Designing a nanobody against a Bacteroidota ankyrin repeat domain-containing protein

Target sequence: MQPRPQKGPPLDKELVKEFVTIAHSDFDKVKAMLKETPDLLNACYSWTDWDWEDAIGAAGHMGSRDMAIYLLDQGARPTIHVAAMLGQIGVVRSFIDDLPQMKNALGPHKLSLMHHAKKGGSYSKAVVNYLLSAGIKA

Starting nanobody, with both chains numbered sequentially: QVQLQESGGGLVQAGGSLRLSCAASGSISDIIILGWYRQAPGKQRELVAVIIDDRTAYADSVKGRFTISRDNAKNTVYLQMDSLRPEDTAVYYCNAIDPRDDGAEYWGQGTQVTVSS

In silico complex, binder last:
Amino acid sequence: MQPRPQKGPPLDKELVKEFVTIAHSDFDKVKAMLKETPDLLNACYSWTDWDWEDAIGAAGHMGSRDMAIYLLDQGARPTIHVAAMLGQIGVVRSFIDDLPQMKNALGPHKLSLMHHAKKGGSYSKAVVNYLLSAGIKA
Amino acid sequence: QVQLQESGGGLVQAGGSLRLSCAASGSISDIIILGWYRQAPGKQRELVAVIIDDRTAYADSVKGRFTISRDNAKNTVYLQMDSLRPEDTAVYYCNAIDPRDDGAEYWGQGTQVTVSS
Repeated sequence: MQPRPQKGPPLDKELVKEFVTIAHSDFDKVKAMLKETPDLLNACYSWTDWDWEDAIGAAGHMGSRDMAIYLLDQGARPTIHVAAMLGQIGVVRSFIDDLPQMKNALGPHKLSLMHHAKKGGSYSKAVVNYLLSAGIKA
Repeated sequence: QVQLQESGGGLVQAGGSLRLSCAASGSISDIIILGWYRQAPGKQRELVAVIIDDRTAYADSVKGRFTISRDNAKNTVYLQMDSLRPEDTAVYYCNAIDPRDDGAEYWGQGTQVTVSS
């Protein structure tokens, strides 16, 4: 049995910023940084007062399929936006069926659900078609 | 609506350098995501370099050789390409994502870079 986790200091803001930055393009460094500091996995950086992002969010809007799958396998918190990029039509439909306002929800950098779906390429064609049928503009 | 126009492409010998420019029709100072992509014949378009706010990130294949930068006063994004290889031959595209316009994504028409051995 494990003891209760002890509180340490908050993660260094510059470390979180670096992690979220490299999550836009550098898969090898994402893996290396998570091995050294596993608690970065869901760490979120505020770029400005209206723009916050975590690594899975960066992978999502950049269309980085392998990165997104890796982060999810490590336990990253999924979003409707990442699901749309990955072509997970069942997940996307379930969000919108139960929470219709999510069709207008914005991801990092205020990027739309349709932006994420398009970034998935051929994998997310069904999601693109579903969003169009739900009245969301291309 | 932002329009992007690339320039600076051409034919260069392996080991040489080129500087690509991307002129924007409006202010880029508030644009958080700016990037360069490339597409070689028969291949999918791939990310080369990106600016996220005040930071940059690069594809592994160009790290240490290419440098992305921006000049907000000139509304221009640059790609400095050094130590060019024949494998860098591609059409290079500038990209911008404007968060104020529902995350609208803008692309230039592309500029050809050909690296001869």

All structures and binding outcomes here are computed predictions, not measurements.

Do the binder's CDR2 swaps I52H and Y58Q make association with the target less stable? Prediction: yes, far less stable. In the starting design, I52 rests against target H24 and W47, and Y58 hydrogen-bonds to the backbone of target S25. The variant has no reliable pose. A polar histidine may suit those rings less well than isoleucine, but the swaps cannot be judged separately. The starting sequence remains the working design.

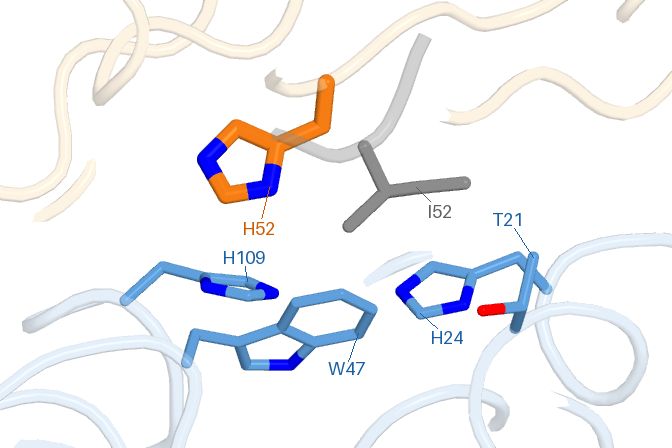
I52H, laid onto the earlier pose near target H24 and W47, with the old side chain gray, the new one orange and target residues blue. These views use one predicted model apiece and draw its polar contacts as dashes; the text counts only contacts that most of the models share.

Do R55S and Y58F, both in CDR2, make a better or a worse binder? Prediction: a better binder. R55 forms a salt bridge with target E14 but also lies against the positive target K17. Serine gives up the bridge, keeps contact with target T21 and touches target W47, while F58 preserves the backbone bond to target S25. Relief of charge repulsion may contribute, though neither swap is tested alone. Both enter the working design.

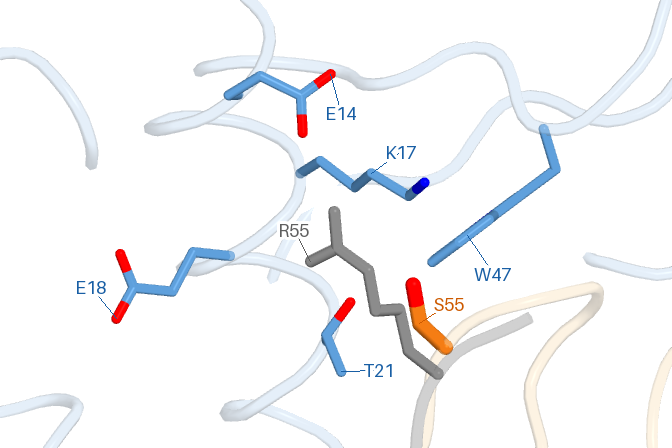
R55S beside target E14, K17, T21 and W47.

Does F58D improve, impair or maintain binding? Prediction: it likely maintains binding. Aspartate makes the same hydrogen bond to target S25 as phenylalanine and tyrosine. A backbone-mediated bond would explain why such different side chains can serve. The working design keeps F58.

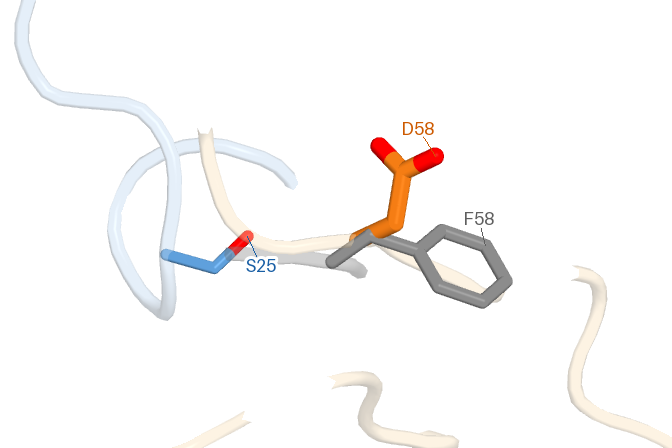
F58D beside target S25.

Does the CDR1 swap I33Q leave affinity unchanged? Prediction: no, affinity increases. Isoleucine simply leans on target H109, whereas glutamine hydrogen-bonds to both target H24 and H109. Binder I32 also gains contact with target W47. An amide can donate and accept hydrogen bonds, which probably suits this pair of histidines. Q33 joins the working design.

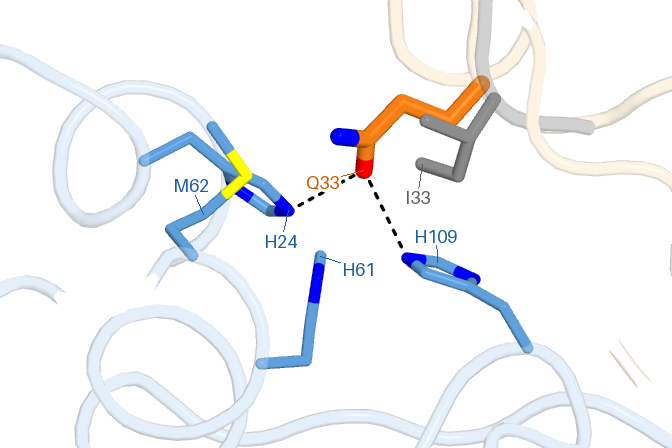
I33Q among target H24, H61, M62 and H109.

Can S55K in CDR2 and G103M in CDR3 be regarded as beneficial for engaging the target? Prediction: no, they are highly detrimental. K55 keeps serine's contact with target T21 but brings positive charge back against target K17. G103 grazes target H109, K110 and L111, while methionine finds no lasting contact. Binder D53 gains a salt bridge to target K17, and binder I32 loses target W47. Either repulsion or added bulk could be responsible, and neither swap is kept.

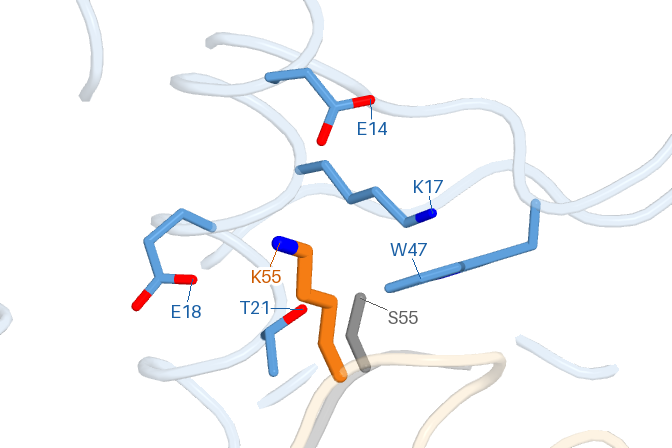
S55K near target E14, K17, T21 and W47.

Is the variant with Q33F and S55I better than, worse than or the same as the working design? Prediction: far worse. No dependable pose emerges. Phenylalanine cannot reproduce glutamine's hydrogen bonds to target H24 and H109, and isoleucine is bulkier than the serine beside target T21. This pairing does not reveal which matters more, and both are dropped.

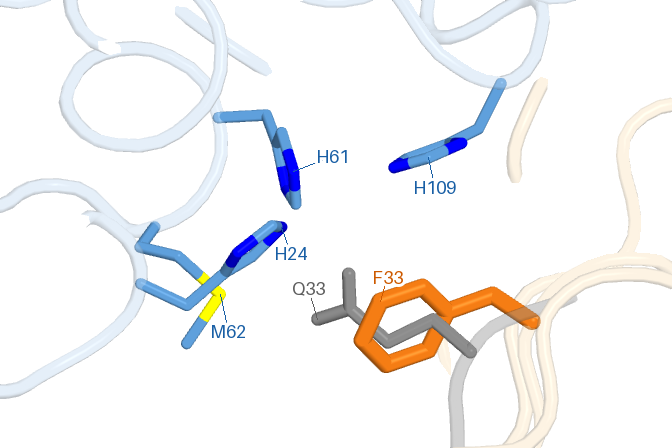
Q33F near target H24, H61, M62 and H109.

Do the CDR2 swaps V50Y and S55G make the complex less stable? Prediction: yes, much less stable. V50 only brushes target H24, and S55 sits against target T21. The variant cannot be placed with confidence. Tyrosine may be too large, or glycine may loosen the loop. The working design stands.

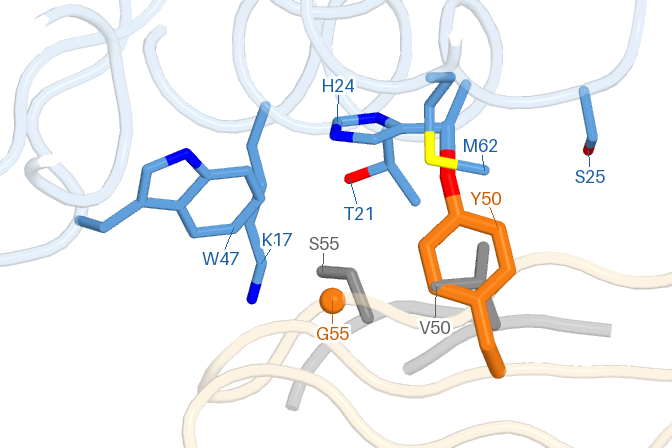
V50Y and S55G near target T21, H24, S25 and W47.

Do A59L in CDR2 and E105L in CDR3 give a better or a worse binder? Prediction: a far worse binder. Alanine's faint contact with target S25 disappears. The salt bridge from E105 to target K119 goes too, leaving L105 just grazing target H115. Losing that charge pair is a plausible cause, though A59L may share responsibility. Neither is carried forward.

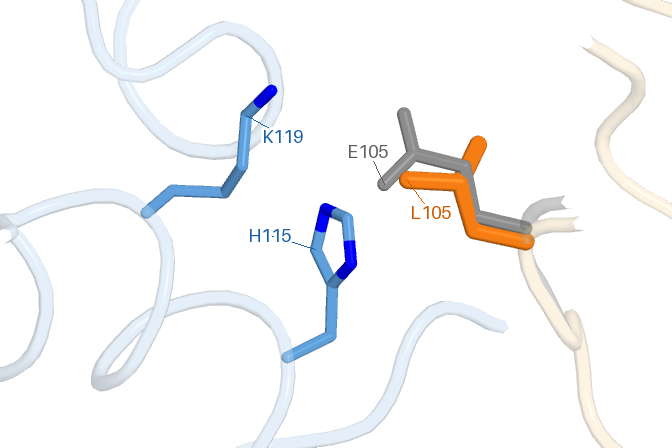
E105L beside target H115 and K119.

Is A104E in CDR3 likely to improve, impair or maintain binding? Prediction: it likely maintains binding. Neither alanine nor glutamate holds a contact with the target, so the added charge apparently has no partner. The working design retains A104.

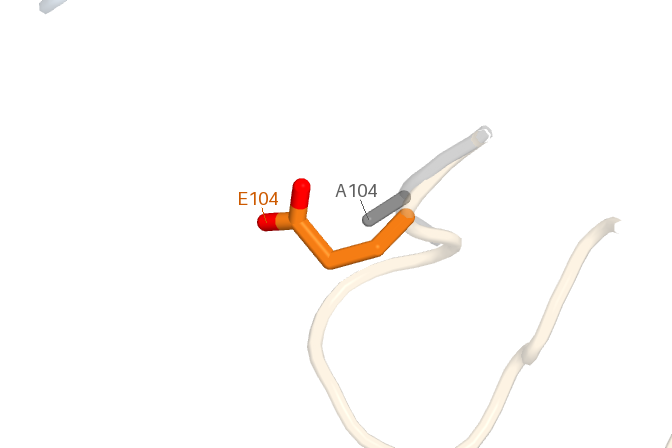
A104E, with no target residue close enough to draw.

Does D53L in CDR2 leave affinity intact? Prediction: yes, affinity is essentially intact. Leucine lies against target W47 just as aspartate does, although binder I32 loses its contact with that ring. The charge here seems dispensable, and a hydrophobic replacement offers no clear gain. D53 stays.

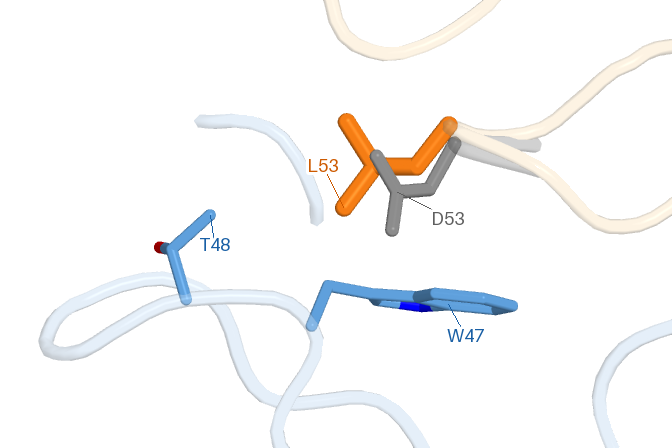
D53L beside target W47 and T48.

Are I32R in CDR1 and G103Q in CDR3 beneficial for target engagement? Prediction: no, they are detrimental. Arginine keeps target W47, reaches target T48 and H109, and forms a salt bridge with target D51, but gives up isoleucine's contact with target W50. Q103 loses glycine's light touch on target H109 to L111. Elsewhere, binder V50 and A57 gain target H24 and I22, respectively, while binder D53 and P99 lose target W47 and K110. A new salt bridge does not guarantee a better overall fit, and both swaps are set aside.

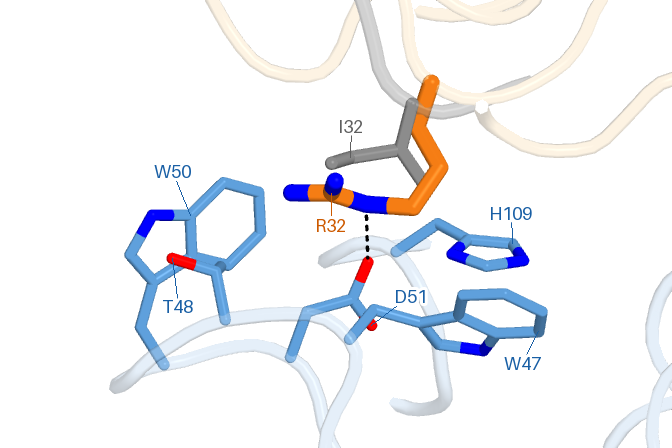
I32R among target W47, T48, W50, D51 and H109.

How does the variant with I97L and R100E, both in CDR3, compare with the working design? Prediction: it is better. Leucine sits against target L111 as isoleucine does, and position 100 has no stable contact before or after. The difference appears at binder G103, which gains backbone-to-backbone hydrogen bonds with target K110 and S112, plus a further bond to S112. The swaps may help the loop settle, though neither can take the credit alone. Both enter the working design.

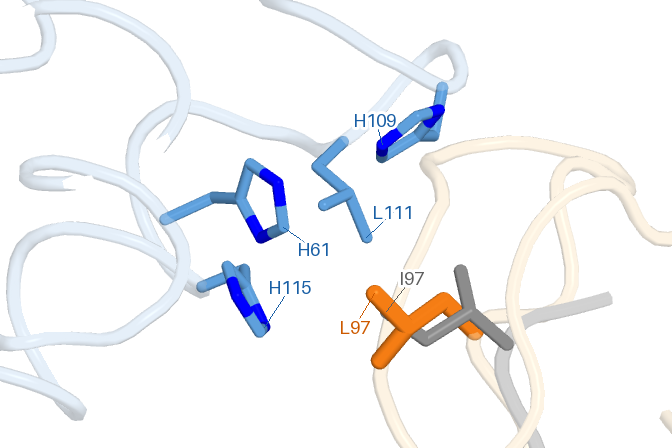
I97L near target H61, H109, L111 and H115.

Do the CDR2 swaps D54P and A57V destabilize the association? Prediction: yes, greatly. In the working design, D54 forms a salt bridge with target K17 and A57 nestles against target T21. The variant yields no trustworthy pose. Proline removes the charge and constrains the backbone, while valine adds bulk, so either could upset the fit. Neither is kept.

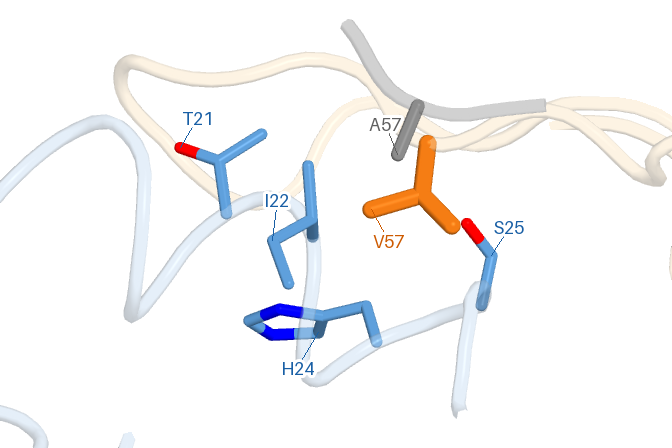
A57V, laid onto the earlier pose near target T21, I22, H24 and S25.

Does I32V in CDR1 make a better or a worse binder? Prediction: neither; it stays comparable. Valine touches target W47, W50 and D51, as isoleucine does, although binder D53 loses target W47. The smaller branched side chain appears sufficient for this aromatic patch. The working design keeps I32.

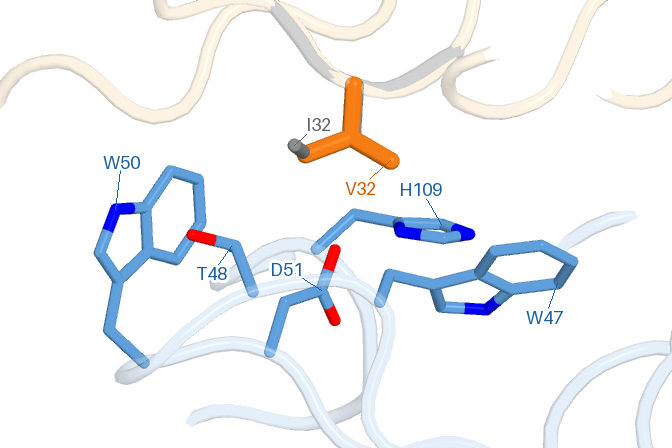
I32V beside target W47, W50 and D51.

Does Q33F on its own improve, impair or maintain binding? Prediction: it likely impairs binding. Phenylalanine contacts target H24, H61, M62 and H109 but forfeits both of glutamine's hydrogen bonds. Binder G103 also loses its bonds to target S112, and binder D53 loses target W47. With isoleucine also faring worse than glutamine, polar pairing seems to matter more here than hydrophobic bulk. Q33 stays.

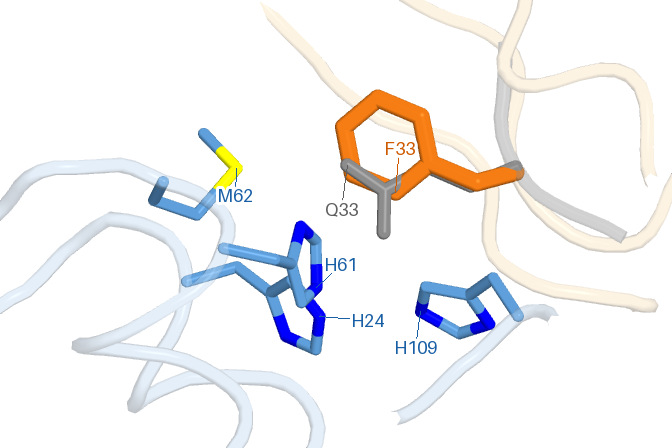
Q33F among target H24, H61, M62 and H109.

Do D30Y in CDR1 and I52T in CDR2 leave affinity intact? Prediction: no, affinity drops sharply. Tyrosine loses aspartate's marginal contact with target W50, and threonine keeps target W47 but loses target H24. Binder I32 shifts from target W50 to H109, binder Q33 loses its bond to target H109, and binder G103 loses its bond to target K110. Both variants with a polar residue at 52 fare poorly, suggesting a need for hydrophobic packing, though each carries a second swap. Neither swap is adopted.

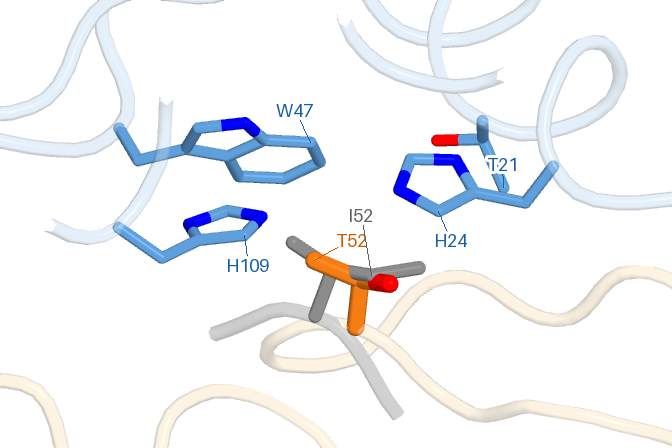
I52T near target T21, H24, W47 and H109.

The best design overall carries I33Q, R55S, Y58F, I97L and R100E. It has a confidently modelled interface and is predicted to bind far better than the start.

Final sequence: QVQLQESGGGLVQAGGSLRLSCAASGSISDIIQLGWYRQAPGKQRELVAVIIDDSTAFADSVKGRFTISRDNAKNTVYLQMDSLRPEDTAVYYCNALDPEDDGAEYWGQGTQVTVSS

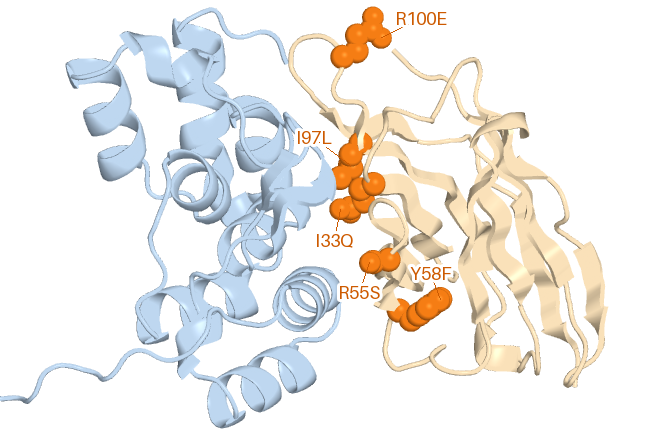
The final complex, with the target pale blue, the binder pale orange and side chains that differ from the start shown as orange spheres.

For this target, the predictions most clearly favor glutamine at binder position 33, bonding to target H24 and H109. They also favor isoleucine or valine at 32 against target W47 and W50, and tolerate variation at 53, 58 and 104. In the model, framework L47 rests on target S25 and M62, and framework K63 pairs with target D26, though neither is tested.

Evidence from paired swaps is less certain. It favors binder I52 against target H24 and W47, small S55 and A57 beside target T21, and acidic D54 and E105 facing target K17 and K119. In CDR3 it favors L97, against target L111, together with E100, and a glycine at 103 whose backbone can meet target K110 and S112. The predictions argue against phenylalanine at binder position 33 and, more tentatively, against positive charge at 55, polar residues at 52, bulk at 50 or 103, and removing either acidic partner of the target's lysines.